# Designing a nanobody against the molybdopterin synthase sulfur carrier subunit

The target is a bacterial molybdopterin synthase sulfur carrier subunit, a small protein that supplies sulfur for molybdenum cofactor synthesis. The site spans an exposed strand, a neighbouring helix and nearby loops, mixing hydrophobic and acidic side chains.

Target sequence: MDIRIKLFATLRHGRGKELSISLEQGATPKDAIGMLEIAEKDIAILLINGRDGTLDQPLADGDIVAIFPPVGGG

Starting nanobody: EVQLVESGGGLVQPGRSLTLSCAASGFIESLTKRGWYRQAPGKQRELVAAIAKRIIVYADSVKGRFTISRDNAKNSIYLQMNSLRPEDTALYYCAAKTPFRNGRRYWGQGTQVTVSS

Modelled complex:
């Protein structure tokens, strides 16, 4: 299954604005951020297809995950 | 310890293809993630493609043109680069990481890819 990751602010450093990730069926945002080496403490907002999501929520093919870091310009 | 050696870079015209190779040696059984990064003049080094287990990542700018692959028998990863553009010009680095909590990341010395008429 293929998903798209949109990264914002400091999360783009070394990674870019948008990534395509190929994952196994039933994978979660936790699997994606692990691959991208994004620490959970560096995530303030996680959206799946524009709606609030969780790190343990299963993803579907074509999902778009947007990830925002904590406020304060970190 | 792990050593990474890149090869396959060069000067090519736009629209052409190159294949980069990265061979790993040393204590390689602990490596869990392998990848390609690039650094263009005046820019930060950034991810191009990475592979771990069954997870593959591409930068959006190279998706559909570049393909990462792995040959476990040769302890190598490859980057097939098709439809090269001038903006792909960069020093390309191979990287590998161990699985530990404070796991170590290893880098090669880089191989230059220049796309110009």
């Amino acid at each position: 299954m293929d998903i798209r990751i949109k990264l914002f602010a400091t999360l783009r450093h070394g990674r870019g604005k948008e990534l395509s990730i190929s994952l196994e069926q039933g994978a979660t945002p936790k699997d994606a951020i692990g691959m991208l080496e994004i620490a959970e403490k560096d995530i303030a907002i996680l959206l799946i297809n524009g709606r609030d999501g969780t790190l343990d929520q299963p993803l579907a093919d074509g999902d778009i995950v947007a990830i925002f870091p904590p406020v304060g310009g970190g | 310890e792990v050593q990474l050696v890149e090869s396959g870079g060069g000067l090519v015209q736009p629209g052409r293809s190159l294949t980069l190779s990265c061979a790993a040696s040393g204590f390689i059984e602990s490596l869990t993630k392998r990848g390609w990064y690039r650094q263009a003049p005046g820019k930060q080094r950034e991810l191009v493609a990475a592979i771990a287990k069954r997870i593959i990542v591409y930068a959006d700018s190279v998706k559909g043109r570049f393909t990462i692959s792995r040959d476990n028998a040769k302890n190598s990863i490859y980057l097939q680069m098709n439809s090269l553009r001038p903006e792909d010009t960069a020093l390309y680095y191979c990287a590998a990481k161990t699985p530990f909590r404070n796991g170590r990341r290893y880098w090669g010395q880089g191989t230059q890819v220049t796309v110009s008429s």

All structures and binding effects here come from computational prediction, not from experiments. Numbering is sequential along each chain and follows no antibody scheme.

At the start, the binder's Ile56, Tyr58 and Asp60 form backbone hydrogen bonds with the target's Ser22, Ser20 and Glu18. Binder Ala52, Ile55 and Val57 gather around target Met35, while binder Lys33 and Arg105 form salt bridges with target Glu37. Each round mutates the parent, meaning the best design so far.

1. The variant with lysine 33 to tyrosine and arginine 54 to lysine is predicted to bind far less strongly than the parent. In the parent, binder Lys33 pairs with target Glu37 and hydrogen bonds to the Met35 backbone, while binder Arg54 pairs with target Glu24. The variant cannot be placed reliably on the target. Trading a charge for a bulky ring may be responsible, but the mutations are not separated.

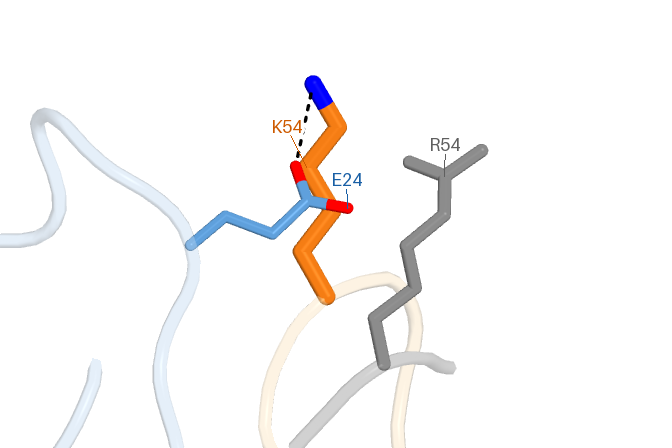
Arginine 54 to lysine near target Glu24, with the old side chain gray, the new one orange and target residues blue. Dashes in these pictures mark polar contacts in a single prediction; the text follows the consensus of the predictions, so the two can differ.

2. Lysine 33 to arginine versus the parent: weaker predicted binding. Binder Arg33 still rests against target Met35, but its hydrogen bond moves to the backbone of target Gly34 and its salt bridge with Glu37 disappears. Binder Lys97 picks up a bridge to that glutamate, apparently without making up the loss. Conserving a charge need not conserve its contacts.

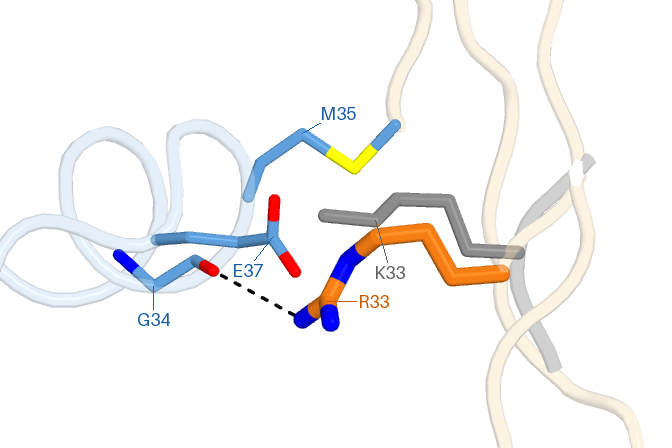
Lysine 33 to arginine beside target Gly34, Met35 and Glu37.

3. Isoleucine 55 to arginine is likely an improvement in computed binding. Like the isoleucine, this CDR2 arginine lies against target Leu23 and Met35, but it also reaches target Asp31 and forms salt bridges with it and Glu24. Its hydrocarbon stem and charged tip plausibly suit a hydrophobic patch edged with acids. Binder Arg54 stops packing against Glu24. This variant becomes the parent.

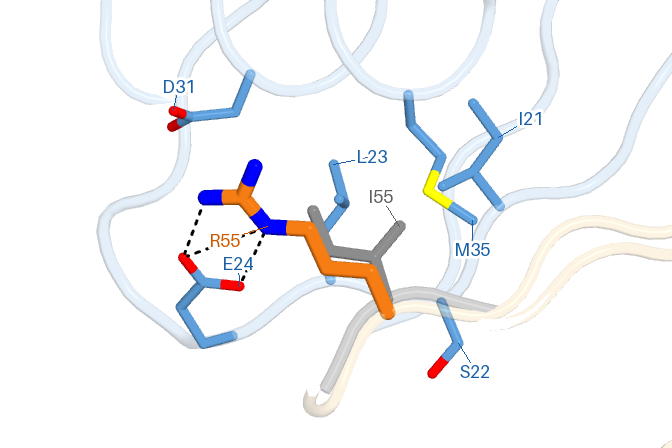
Isoleucine 55 to arginine among target Leu23, Glu24, Asp31 and Met35.

4. With arginine 55 to lysine and lysine 97 to arginine, the variant is modelled as binding less strongly than the parent. Binder Lys55 keeps contact with target Leu23 and Met35 but bridges neither Glu24 nor Asp31. Salt bridges appear from binder Arg97 to target Glu37 and from binder Arg54 to target Glu24. The losses at position 55 may outweigh these, although neither mutation is isolated.

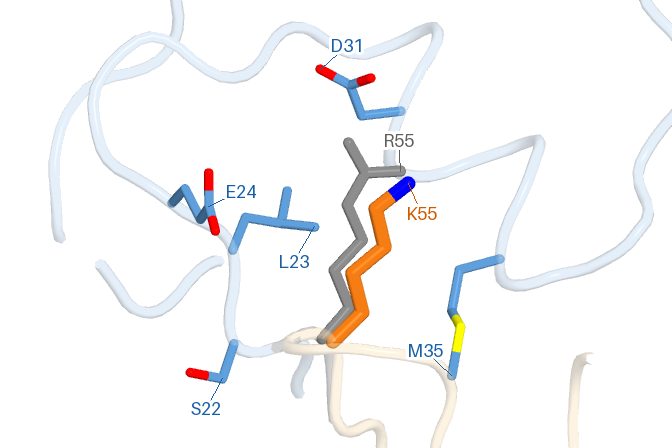
Arginine 55 to lysine with target Leu23, Glu24, Asp31 and Met35.

5. Alanine 59 to tyrosine versus the parent: far weaker predicted binding. The binder's alanine only grazes target Glu18 and Leu19, whereas the tyrosine presses against target Gly16 and Leu19. The ring may crowd the neighbouring backbone pairing, though the contacts themselves do not explain so large a drop.

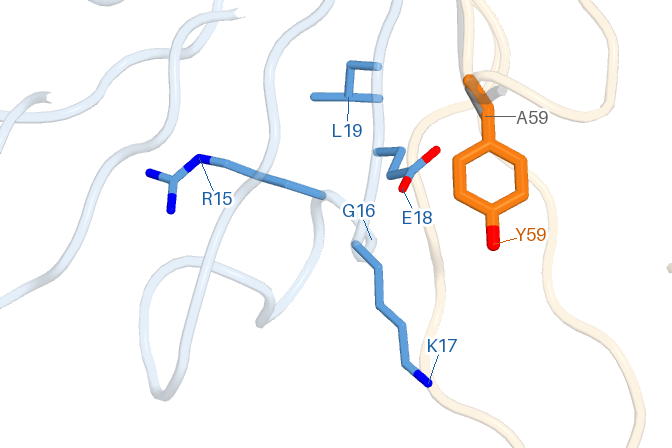
Alanine 59 to tyrosine along target Arg15 through Leu19.

6. Arginine 55 to methionine is likely a wash for predicted binding. Binder Met55 covers target Leu23 and Met35 but cannot form salt bridges, while binder Arg54 now packs and pairs with target Glu24. A long, flexible side chain may supply much of what this position needs, with its neighbour compensating for the charge. The parent keeps Arg55.

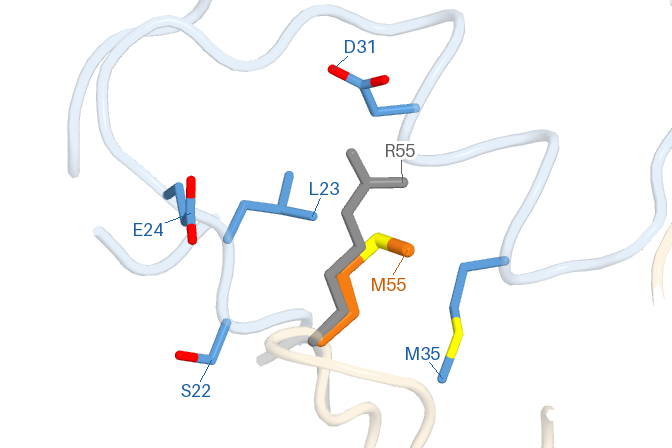
Arginine 55 to methionine near target Leu23, Glu24, Asp31 and Met35.

7. The variant combining lysine 33 to arginine with arginine 34 to valine is expected to bind more strongly than the parent. This time binder Arg33 retains lysine's hydrogen bond to the target Met35 backbone and its salt bridge with Glu37. The binder's framework Tyr37 also gains a hydrogen bond to target Glu37. Neither residue at binder position 34 touches the target steadily, so valine might act by repositioning its neighbours, although Arg55 has also arrived since round 2. Both mutations carry forward.

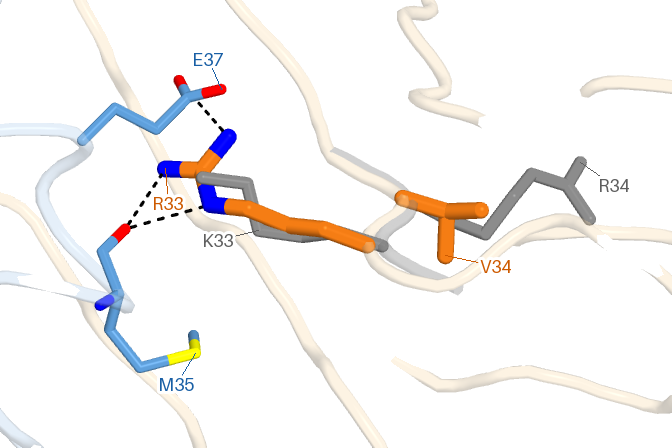
Lysine 33 to arginine and arginine 34 to valine, with target Met35 and Glu37.

8. Isoleucine 51 to tyrosine plus arginine 54 to alanine, against the parent: far weaker computed binding. Beforehand, binder Ile51 only brushes target Met35, and binder Arg54 target Ser22. Afterwards, no dependable complex emerges. Such marginal contacts do not explain the loss, which might reflect a change in the shape of CDR2.

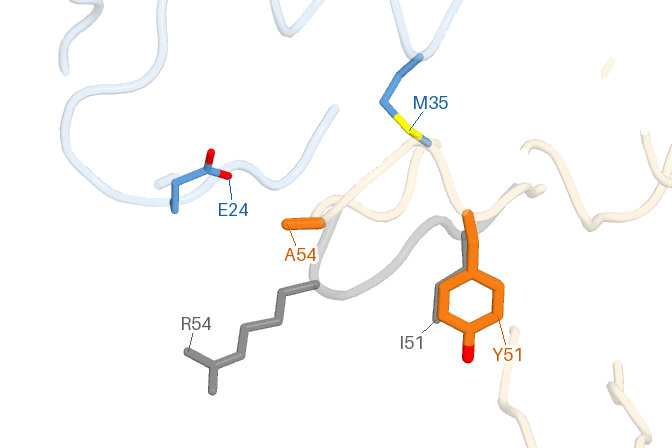
Isoleucine 51 to tyrosine and arginine 54 to alanine, laid onto the parent's pose beside target Glu24 and Met35.

9. Lysine 53 to glycine with lysine 97 to arginine is predicted to be an improvement. Binder position 53 has no lasting target contact before or after, and position 97 bridges to target Glu37 either way. The new packing is in the framework, between binder Glu46 and target Gly14 and between binder Leu47 and target Leu19. Glycine may let the CDR2 turn relax, but the credit belongs to the pair, and both enter the parent.

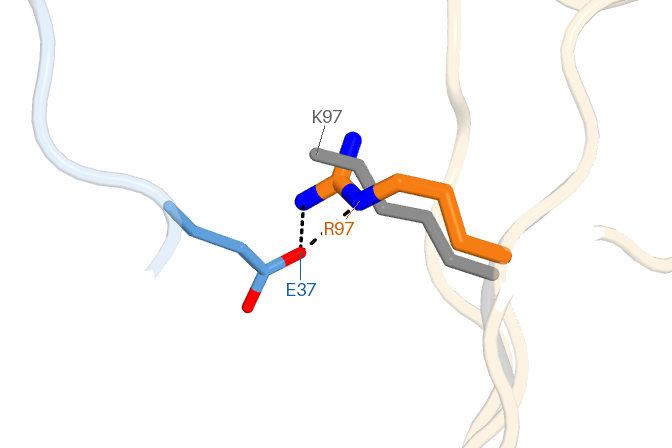
Lysine 97 to arginine beside target Glu37.

10. With valine 57 to alanine and arginine 105 to asparagine, predicted binding is weaker than the parent's. Binder Val57 touches target Leu19, Ile21 and Met35, whereas alanine reaches only Met35. Binder Asn105 gives up the salt bridge to target Glu37. The framework also rearranges: binder Tyr37 and Glu46 lose their contacts, while binder Arg45 and Leu47 gain backbone hydrogen bonds to target Gly14 and Arg15. Either the reduced hydrophobic packing or the missing charge could be costly.

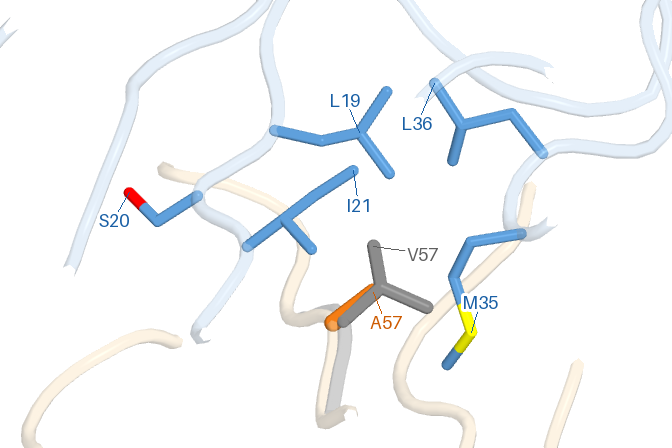
Valine 57 to alanine among target Leu19, Ile21, Met35 and Leu36.

11. Arginine 55 to lysine plus arginine 105 to leucine, versus the parent: far weaker modelled binding. Binder Lys55 again touches target Leu23 and Met35 without bridging Glu24 or Asp31, and binder Leu105 lets go of target Glu37. The framework contacts shift as in round 10. Losing charge pairing on both sides of the hydrophobic patch may explain the size of the drop.

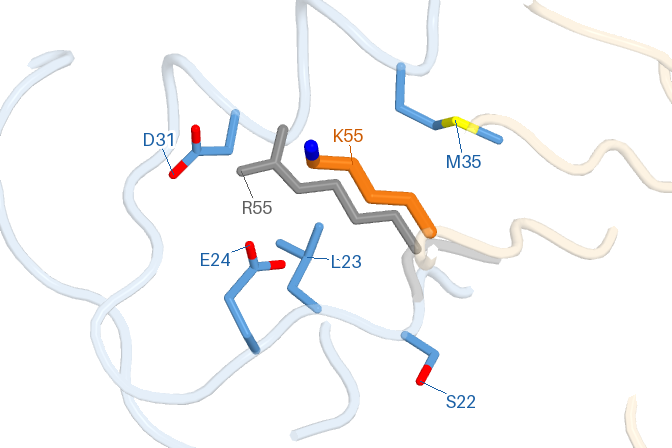
Arginine 55 to lysine facing target Leu23, Glu24, Asp31 and Met35.

12. Alanine 52 to leucine is likely a large setback for predicted binding. The binder's alanine sits directly against target Met35, and with leucine there is no trustworthy bound arrangement. The simplest inference is that this space fits a methyl group but not a larger, branched side chain.

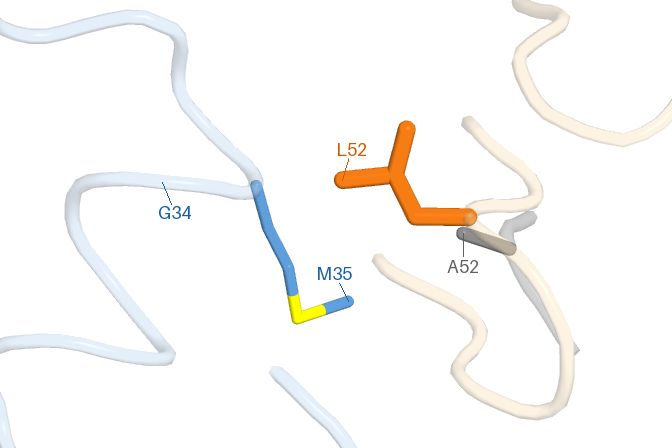
Alanine 52 to leucine next to target Gly34 and Met35.

13. The variant with arginine 33 to tyrosine and threonine 98 to glutamate is computed to bind far less strongly than the parent. Its position on the target is uncertain. In the parent, binder Arg33 engages target Glu37 and the Met35 backbone, while binder Thr98 makes no steady contact. Tyr33 also appears in round 1, which casts suspicion on it, but adding a negative charge near an acidic site could contribute.

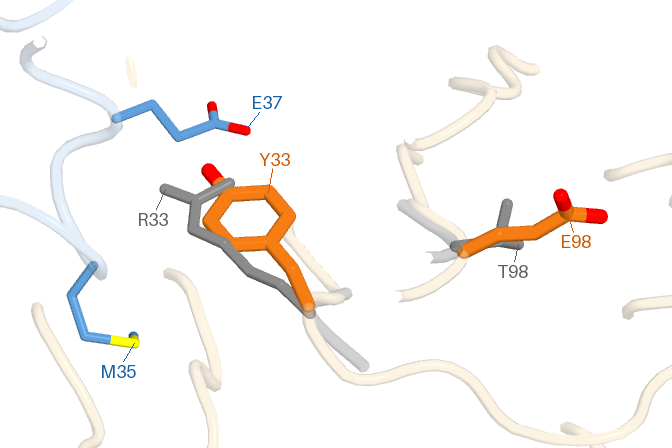
Arginine 33 to tyrosine and threonine 98 to glutamate, laid onto the parent's pose with target Met35 and Glu37.

14. Arginine 54 to serine plus arginine 97 to alanine, against the parent: roughly equivalent predicted binding. Binder position 54 remains at the fringe, near target Ser22. Binder Ala97 loses the salt bridge to target Glu37, and binder Leu47 comes away from target Leu19. The bridge may be dispensable because binder Arg33 and Arg105 already serve that glutamate. The parent is unchanged.

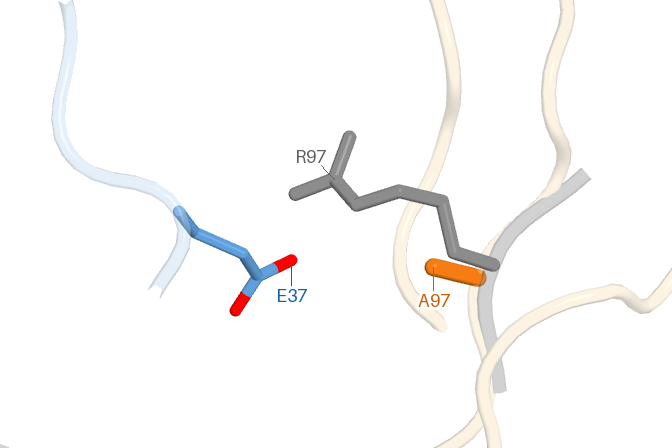
Arginine 97 to alanine near target Glu37.

15. Alanine 52 to leucine with isoleucine 56 to aspartate is predicted to be a large setback. In the parent, binder Ala52 meets target Met35 and binder Ile56 pairs its backbone with target Ser22. The variant has no reliable docked position. Leu52 alone does this in round 12, so little can be learned about aspartate, even though it generally suits strands poorly.

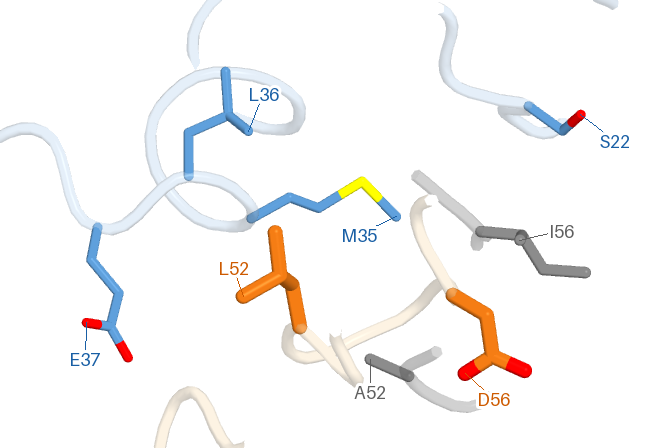
Isoleucine 56 to aspartate and alanine 52 to leucine, with target Ser22, Met35, Leu36 and Glu37.

16. The arginine 33 to lysine variant is expected to bind less strongly than the parent. Lysine keeps the hydrogen bond to the target Met35 backbone and the Glu37 salt bridge, and adds packing against Met35. Binder Lys63 also gains a bridge to target Asp2. However, binder Tyr37 loses target Glu37 and binder Glu46 loses target Gly14. Arginine seems to support those framework contacts here, and the contrast with round 2 suggests that its advantage depends on the surrounding sequence.

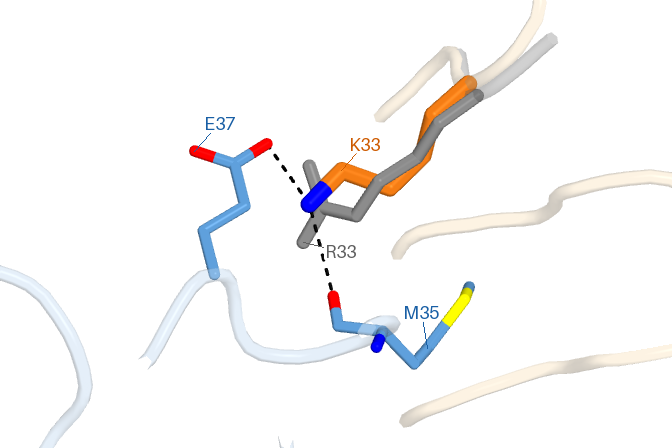
Arginine 33 to lysine beside target Met35 and Glu37.

17. Arginine 55 to isoleucine versus the parent: weaker predicted binding. Isoleucine still touches target Leu23 and Met35 but leaves Glu24 and Asp31 without its salt bridges, and binder Tyr37 and Glu46 lose their contacts. New ones from binder Leu47, Asp60 and Lys63 to target Arg15, Ser20 and Asp2, respectively, appear not to compensate. Since methionine is tolerated in round 6, isoleucine's short, branched shape may matter alongside its lack of charge.

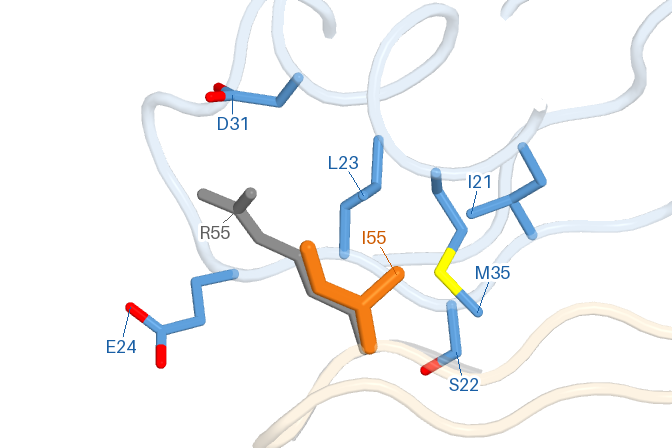
Arginine 55 to isoleucine among target Leu23, Glu24, Asp31 and Met35.

18. Arginine 33 to lysine with isoleucine 56 to methionine is likely a setback for computed binding. Binder Lys33 and Lys63 behave as in round 16. Binder Met56 keeps the backbone bond to target Ser22 and adds packing there. Binder Tyr37 and Glu46 again lose their contacts, and binder Leu47 shifts from target Leu19 to Arg15. Methionine apparently does not offset the cost of lysine, and the parent stays.

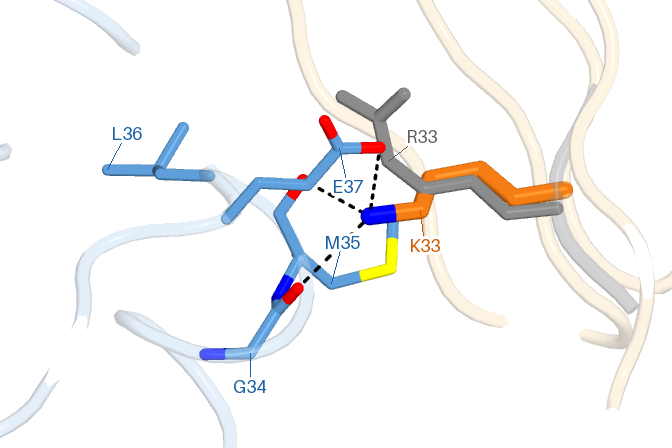
Arginine 33 to lysine alongside target Gly34 through Glu37.

The best design overall comes from round 9 and is predicted to bind far better than the start. It carries lysine 33 to arginine, arginine 34 to valine, lysine 53 to glycine, isoleucine 55 to arginine and lysine 97 to arginine.

Final nanobody: EVQLVESGGGLVQPGRSLTLSCAASGFIESLTRVGWYRQAPGKQRELVAAIAGRRIVYADSVKGRFTISRDNAKNSIYLQMNSLRPEDTALYYCAARTPFRNGRRYWGQGTQVTVSS

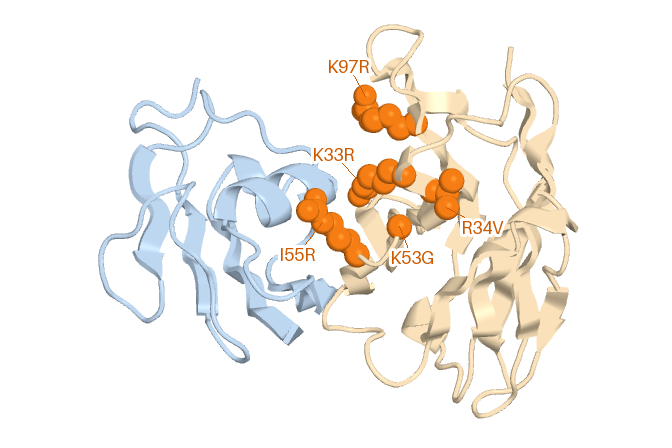
The final complex, with the target pale blue, the binder pale orange and side chains that differ from the start as orange spheres.

For this target, the predictions favor a binder that pairs its backbone with the exposed strand through positions 56, 58 and 60, and fits closely around target Met35. That fit calls for a small residue at binder position 52 and probably a hydrophobic one such as valine at 57. At 55, they favor a long side chain over target Leu23 and Met35. Arginine also reaches target Glu24 and Asp31, methionine does about as well, and isoleucine and the variants containing lysine fare worse.

Around target Glu37, the predictions favor positive charge, particularly binder Arg33 in a background containing Val34, and probably Arg105, with a hydrogen bond from binder Tyr37. The charges at binder positions 54 and 97 look more expendable. Val34 and Gly53 are worth keeping as members of favorable pairs, despite having no steady target contact. The clearest things to avoid are leucine at 52 and tyrosine at 59, both of which add bulk in place of alanine. Tyrosine at 33 or 51, alanine at 57 and neutral residues at 105 also look unfavorable, though each is seen only alongside another mutation.